# Tuning a nanobody against a heavy-metal-associated domain

The target is a heavy-metal-associated domain-containing protein from Anaerolineaceae, possibly just one domain of it: MNKTYTIPNIHCQHCVHTVKMELEGIEGVEKINVDLNTKKASVTFNPPEVEQTILKTLTEIGYPAES

The starting binder is a 126-residue nanobody: QVQLQESGGGLVQAGGSLRLSCAASGNIDSNYVMGWYRQAPGKERELVASIFEGAPAHYADSVKGRFTISRDNAKNTVYLQMNSLKPEDTAVYYCAAADDSDEDANFFSADYIDYWGQGTQVTVSS

Co-folded model of the target and the binder:
């Protein structure tokens, strides 16, 4: 499954690296691309239930995704 | 030339607290990510915490809820308050800095850190 999230709290390269590192650590995340200029994270993951962990992790680290 | 000088390490019993300081000299400003790495004997340096202007502080899972990073820009100094210390926290703690305006900078990769301190020993006895 591939989804793109908007993460308004991304404003620096350190923000991008934080999100990348934390999401890469989630079992089931296969690919991640984070863009500083658009503030979007594109995540490829399997199975679909991994999305709940992705969203929870983003909130916990201070980079909640817009709903 | 940028220099990072750590202080505040020492010997403490499990459950105790220490506060590390890292004084930065030279041309370090608010564009730098600063923070702490640690290295236990026989292990590679690992991230402990980072701080950057306007961003949430980041902590390694092993220290979340026990350690707090803060920064005093007027003194160009970063602090690590370490509470509820465990023997597993025993390591040399290194202050680190990376320029976030640099396209290649990545504070989460030790290979991309621009500046390292000399390290301060923290020993937690059981």

Residues are numbered sequentially along each chain, not by an antibody scheme. The target's site combines helical residues (Q13, H14, C15, H17, T18, M21, E22 and I61) with loop residues (N9, H11, C12, G62 and Y63). The nanobody meets it mainly through CDR2 and CDR3.

Every structure here is a model, and every verdict on binding is computed rather than measured. Each design builds on the current lead, initially the starting nanobody, and is compared with it.

## 1. What does A105G do in CDR3?

A105G ranks far lower. The binder's A105 makes a backbone hydrogen bond to target H17, but with glycine the complex cannot be modelled reliably. Glycine has the same bonding groups in its backbone, so the likely cost is extra flexibility in a loop that needs to hold its shape.

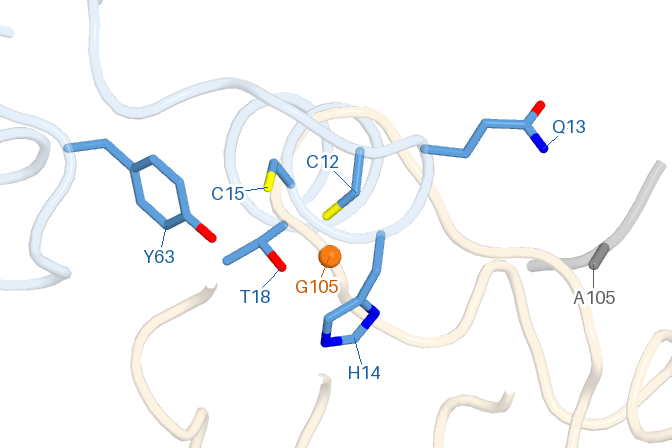
A105G laid onto the lead's pose, with the old side chain in gray, the new in orange and target C12, Q13, H14, C15, T18 and Y63 in blue. Here and below, any dashes link polar atoms that lie close in one sampled model; the description keeps to bonds found in a majority of the models.

## 2. How does V33H+D102Y fare?

V33H+D102Y is far inferior by the score. In the lead, V33 of CDR1 rests against target H14, and the backbone of D102 in CDR3 bonds to target Q13. The variant has no dependable binding arrangement. Both replacements add bulk and could crowd the site, but their effects cannot be separated.

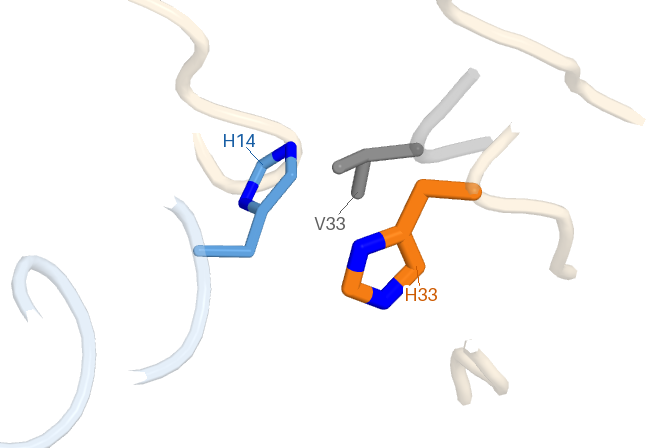
V33H beside target H14.

## 3. Does D114Q make a difference?

D114Q ranks about level, so the lead stays. Neither side chain at this CDR3 position keeps in touch with the target, which may be why removing the charge matters little. Elsewhere, binder H58 loses contact with target T18 and binder A105 loses its bond to target H17, at no evident cost.

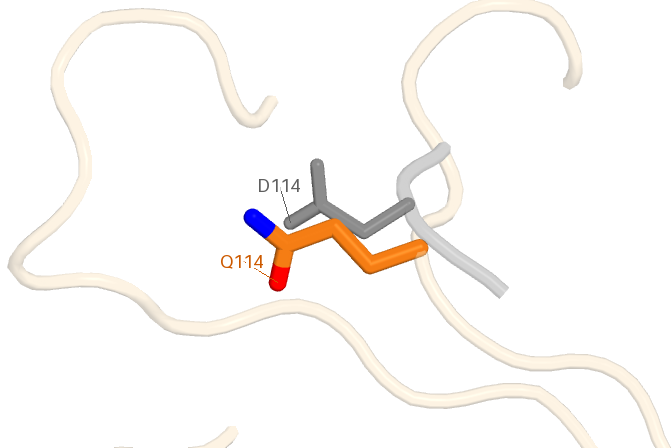
D114Q, with no target residue close enough to draw.

## 4. What follows from N106S?

The predicted effect of N106S is negative. Serine still lies against target H17, as asparagine does, but the surroundings shift. The backbones of binder D100 and D102 lose their bonds to target Q13, and binder H58 leaves target T18. Binder E103 gains contact with Q13, apparently too little to compensate. Asparagine may help keep CDR3 in register.

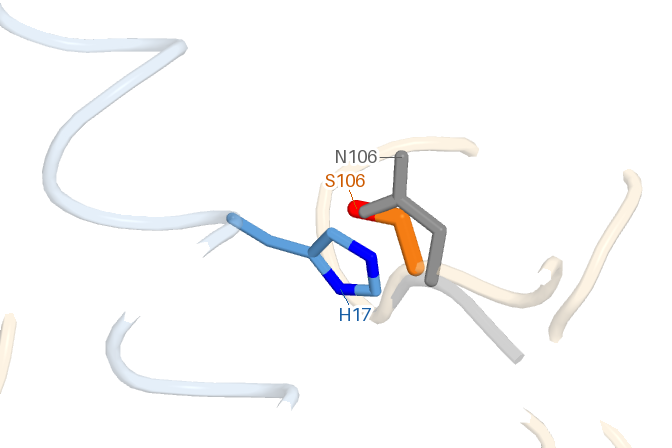
N106S next to target H17.

## 5. What happens with D100L?

D100L is computed to be strongly unfavorable. Binder D100, in CDR3, nestles against target Q13 and H14, hydrogen-bonds to their backbones and also bonds to Q13 through its own backbone. With leucine, the binder cannot be placed with confidence.

Backbone NH groups at the start of a helix often lack partners, and a carboxylate suits them well. Aspartate probably plays that role here, which leucine cannot.

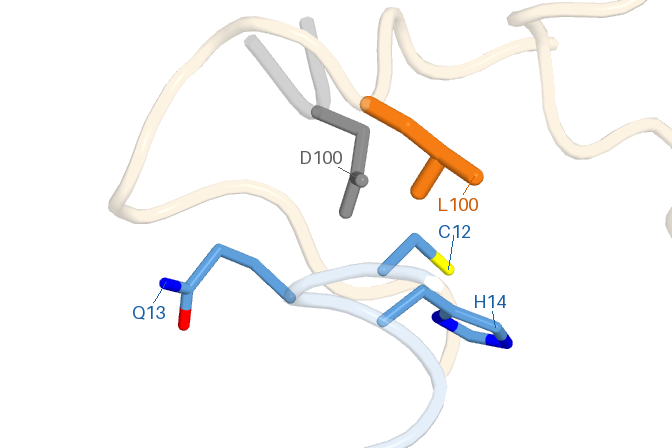
D100L with target C12, Q13 and H14.

## 6. Where does D102S+F108Y rank?

D102S+F108Y comes out roughly even, and neither replacement is kept. S102 preserves the backbone bond to target Q13. Y108, in CDR3, retains phenylalanine's contacts with target H14, H17, T18 and M21 and adds hydrogen bonds to H14 and T18. The backbone of binder G54 also bonds to target H11. Extra hydrogen bonds need not bring a gain, since burying polar groups costs them their bonds to water.

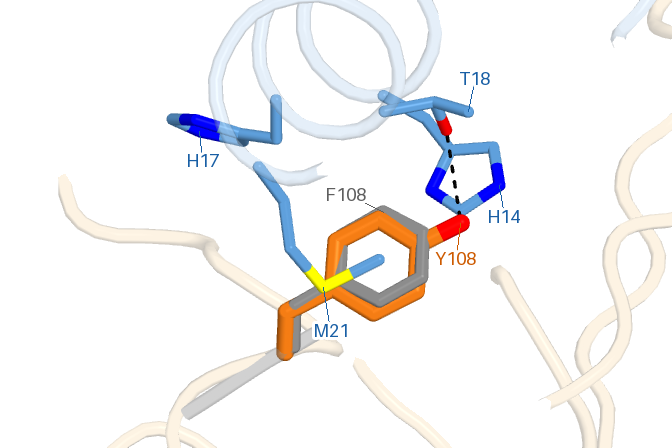
F108Y among target H14, H17, T18 and M21.

## 7. What comes of H58K+F108Y?

H58K+F108Y ranks much lower. The lead's H58, in CDR2, lies against target T18, M21 and E22, part of the helix that binder F108 also covers. Lysine might seem a good partner for E22, yet no trustworthy complex emerges. Design 6 accommodates Y108, so suspicion falls on the long, charged lysine, though it is not tested alone.

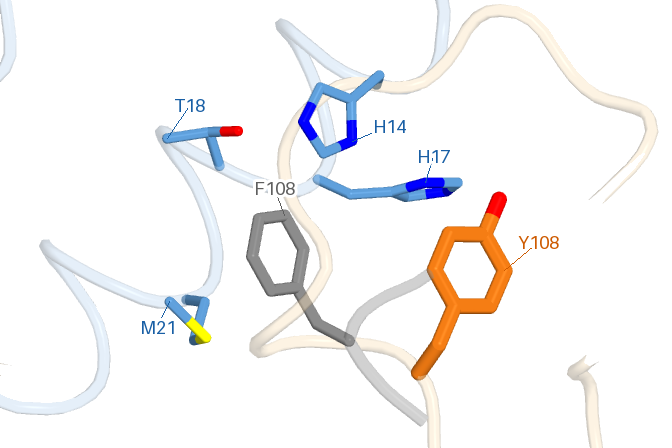
F108Y laid onto the lead's pose, with target H14, H17, T18 and M21.

## 8. How does D100I compare?

By the score, D100I is greatly inferior. Isoleucine, like leucine, has no side-chain atoms that can take over aspartate's bonds to the backbone of target Q13 and H14, and the binder's placement again becomes uncertain. Two differently shaped hydrocarbons giving the same result suggests a need for polar chemistry here.

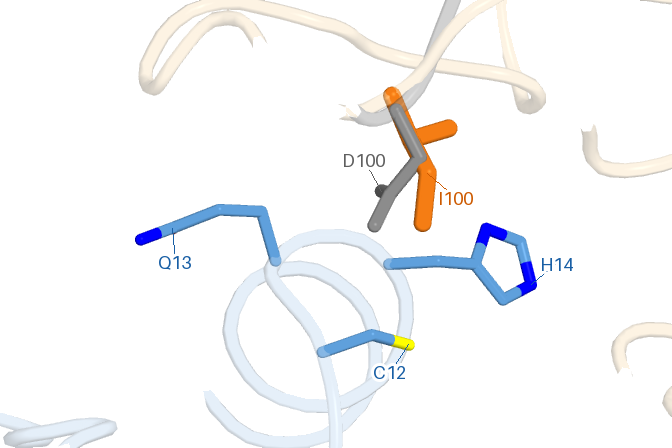
D100I near target C12, Q13 and H14.

## 9. What is the effect of D102M?

The predicted effect of D102M is about neutral, and it is not adopted. The bond to target Q13 survives, as it does with serine, presumably because it comes from the binder's backbone. Meanwhile, the backbone of binder E53 gains a bond to target H11, and binder H58 slips away from target T18 and M21.

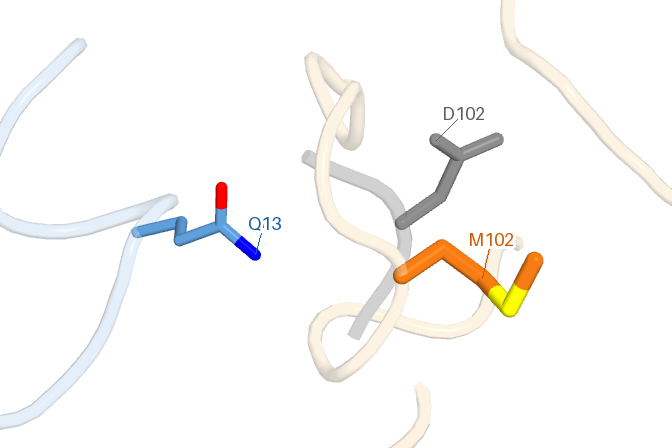
D102M alongside target Q13.

## 10. Does A98L matter?

A98L is computed to be favorable and becomes the current lead. Neither alanine nor leucine at this CDR3 position makes lasting contact with the target, so the contacts do not explain the gain. The larger side chain may fill space within the nanobody and steady the loop.

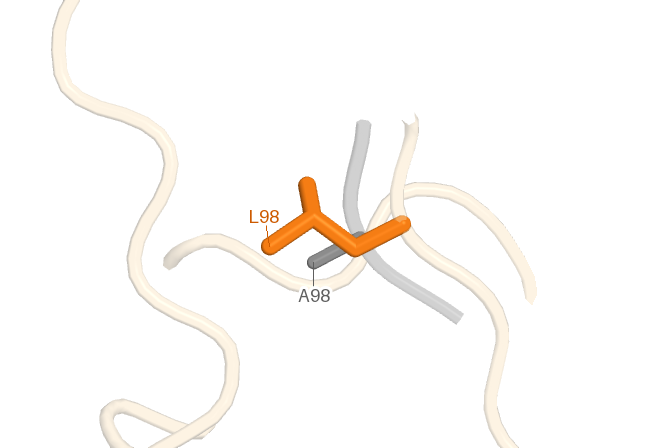
A98L, with no target residue within drawing range.

## 11. What does A105G do alongside L98?

On this background, A105G ranks far below the lead. The backbone of binder A105 now bonds to both target Q13 and H17, and glycine once more leaves the complex poorly defined. The repeat supports the idea that alanine's methyl group helps restrain the loop.

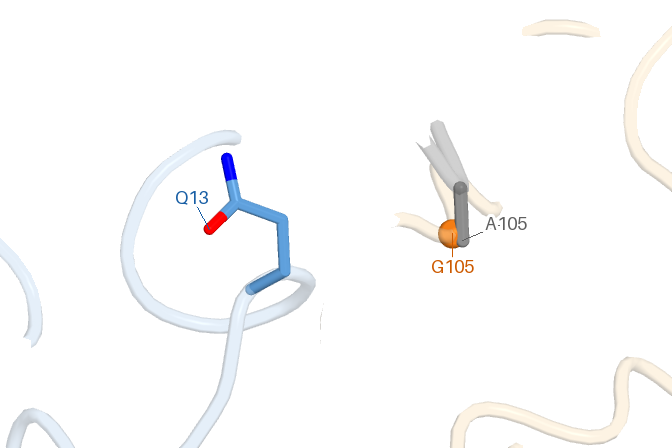
A105G near target Q13.

## 12. How does E53T perform?

E53T is on a par with the lead and is not kept. At this CDR2 position, glutamate and threonine both only graze target H11. So marginal a contact probably gains little from either charge or length.

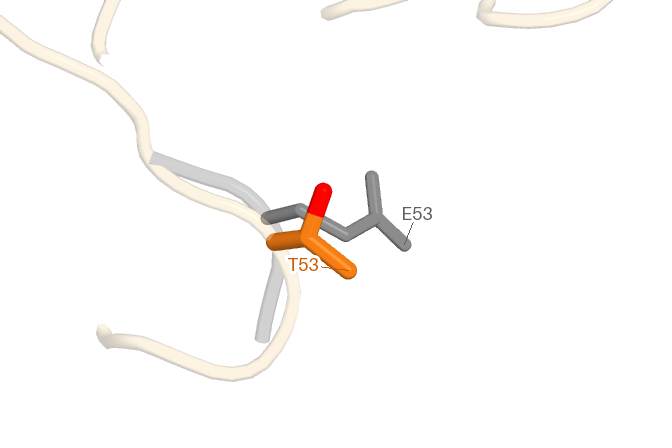
E53T, with no target residue near enough to show.

## 13. What does G54L+D104S change?

G54L+D104S has a negative predicted effect. In CDR2, leucine merely brushes target H11, just as glycine does. In CDR3, serine gives up aspartate's faint contact with target Q13, and binder D100 and D102 lose their backbone bonds to Q13. Those bonds also vanish with N106S, hinting that they matter, but either replacement could be responsible here.

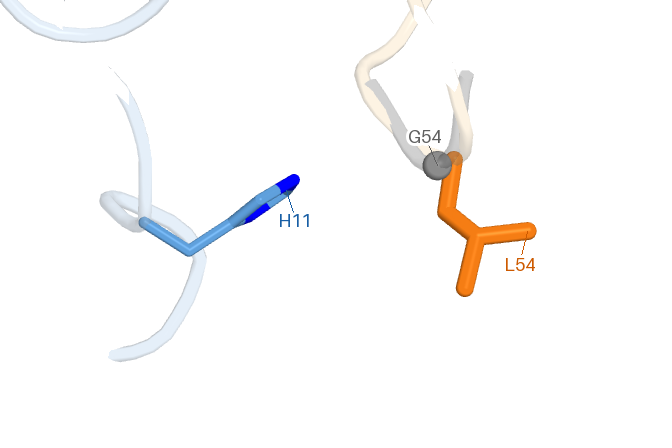
G54L beside target H11.

## 14. Does S101E shift the ranking?

S101E is essentially tied by the score, leaving the lead in place. Serine and glutamate at this CDR3 position both skim target Q13. The added charge finds no firm partner on the target and may simply face water.

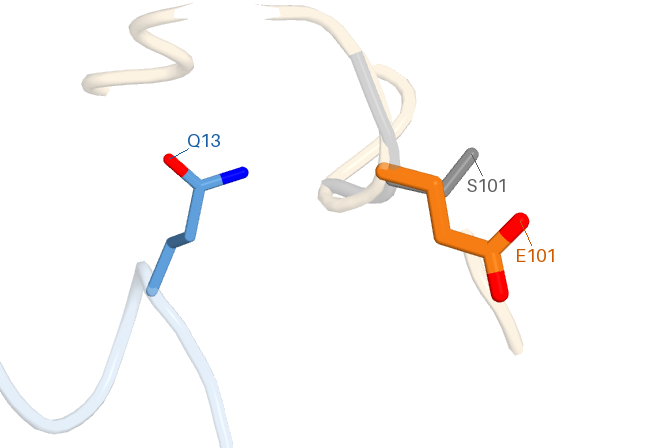
S101E next to target Q13.

## 15. What is the result of H58A?

H58A ranks higher and joins L98 in the current lead. Histidine here contacts target T18 and E22 and hydrogen-bonds to E22, whereas alanine only lightly touches target H14, T18 and M21. Binder D100 also loses its close contact with H14.

In exchange, the binder's framework residue L47 settles against target M21, and the backbone of binder G54 bonds to target H11. A small side chain may let the surfaces fit together better, which would also agree with the poor showing of the lysine-containing design.

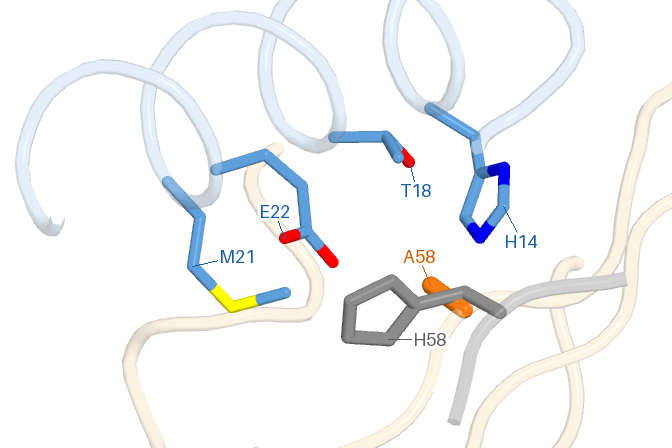
H58A facing target H14, T18, M21 and E22.

## 16. How does F108Y+Y112S turn out?

F108Y+Y112S is superior by the score, and both replacements are kept. Y108 covers target H14, H17, T18 and M21 as phenylalanine does, and adds a hydrogen bond to T18. Position 112, also in CDR3, makes no sustained target contact before or after.

Binder D100 regains contact with target H14 but loses its bond to the backbone of Q13, and binder S50 loses its bond to H14. The tyrosine hydroxyl is a plausible contributor, but F108Y is never tested alone and its earlier pairings bring no gain, so the credit belongs to the pair.

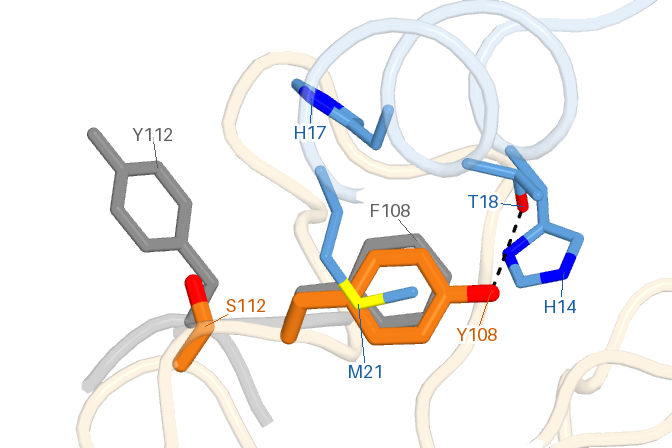
F108Y+Y112S with target H14, H17, T18 and M21.

## What this target wants from a binder

The best design overall is H58A+A98L+F108Y+Y112S, which ranks far above the start and has a confidently predicted interface: QVQLQESGGGLVQAGGSLRLSCAASGNIDSNYVMGWYRQAPGKERELVASIFEGAPAAYADSVKGRFTISRDNAKNTVYLQMNSLKPEDTAVYYCAALDDSDEDANFYSADSIDYWGQGTQVTVSS

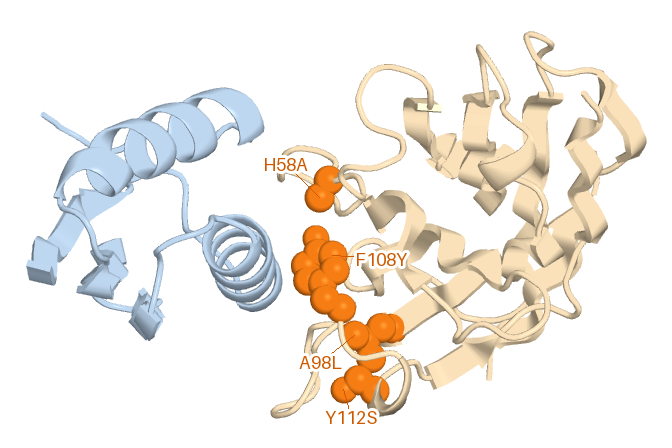
The final complex, with the target in pale blue, the binder in pale orange and the side chains that differ from the start as orange spheres.

The predictions favor a well-supported CDR3 along the target's helix. Binder D100 supplies a carboxylate to the backbone of target H14, while the backbones of binder residues 100 and 102 hold target Q13. Binder A105 and N106 meet target H17, and an aromatic ring at 108 spans target H14, H17, T18 and M21. Tyrosine is favored there when paired with S112, and leucine is favored at 98, though neither 98 nor 112 has a steady target contact.

Around this core, the models prefer a small residue at binder position 58, with L47 reaching target M21. Binder V33 and F52 rest against target H14, F52 also meets C12, and binder G54 and P56 engage the target's loops at H11, G62 and Y63. Target E22 forms a salt bridge with binder K64 but also sits near the like charge of binder D61, an untested position.

Binder positions 53, 101, 102 and 114 tolerate the single replacements tried, without gain. The predictions argue against hydrophobic side chains at 100, glycine at 105 and serine at 106, and against the combinations V33H+D102Y, H58K+F108Y and G54L+D104S.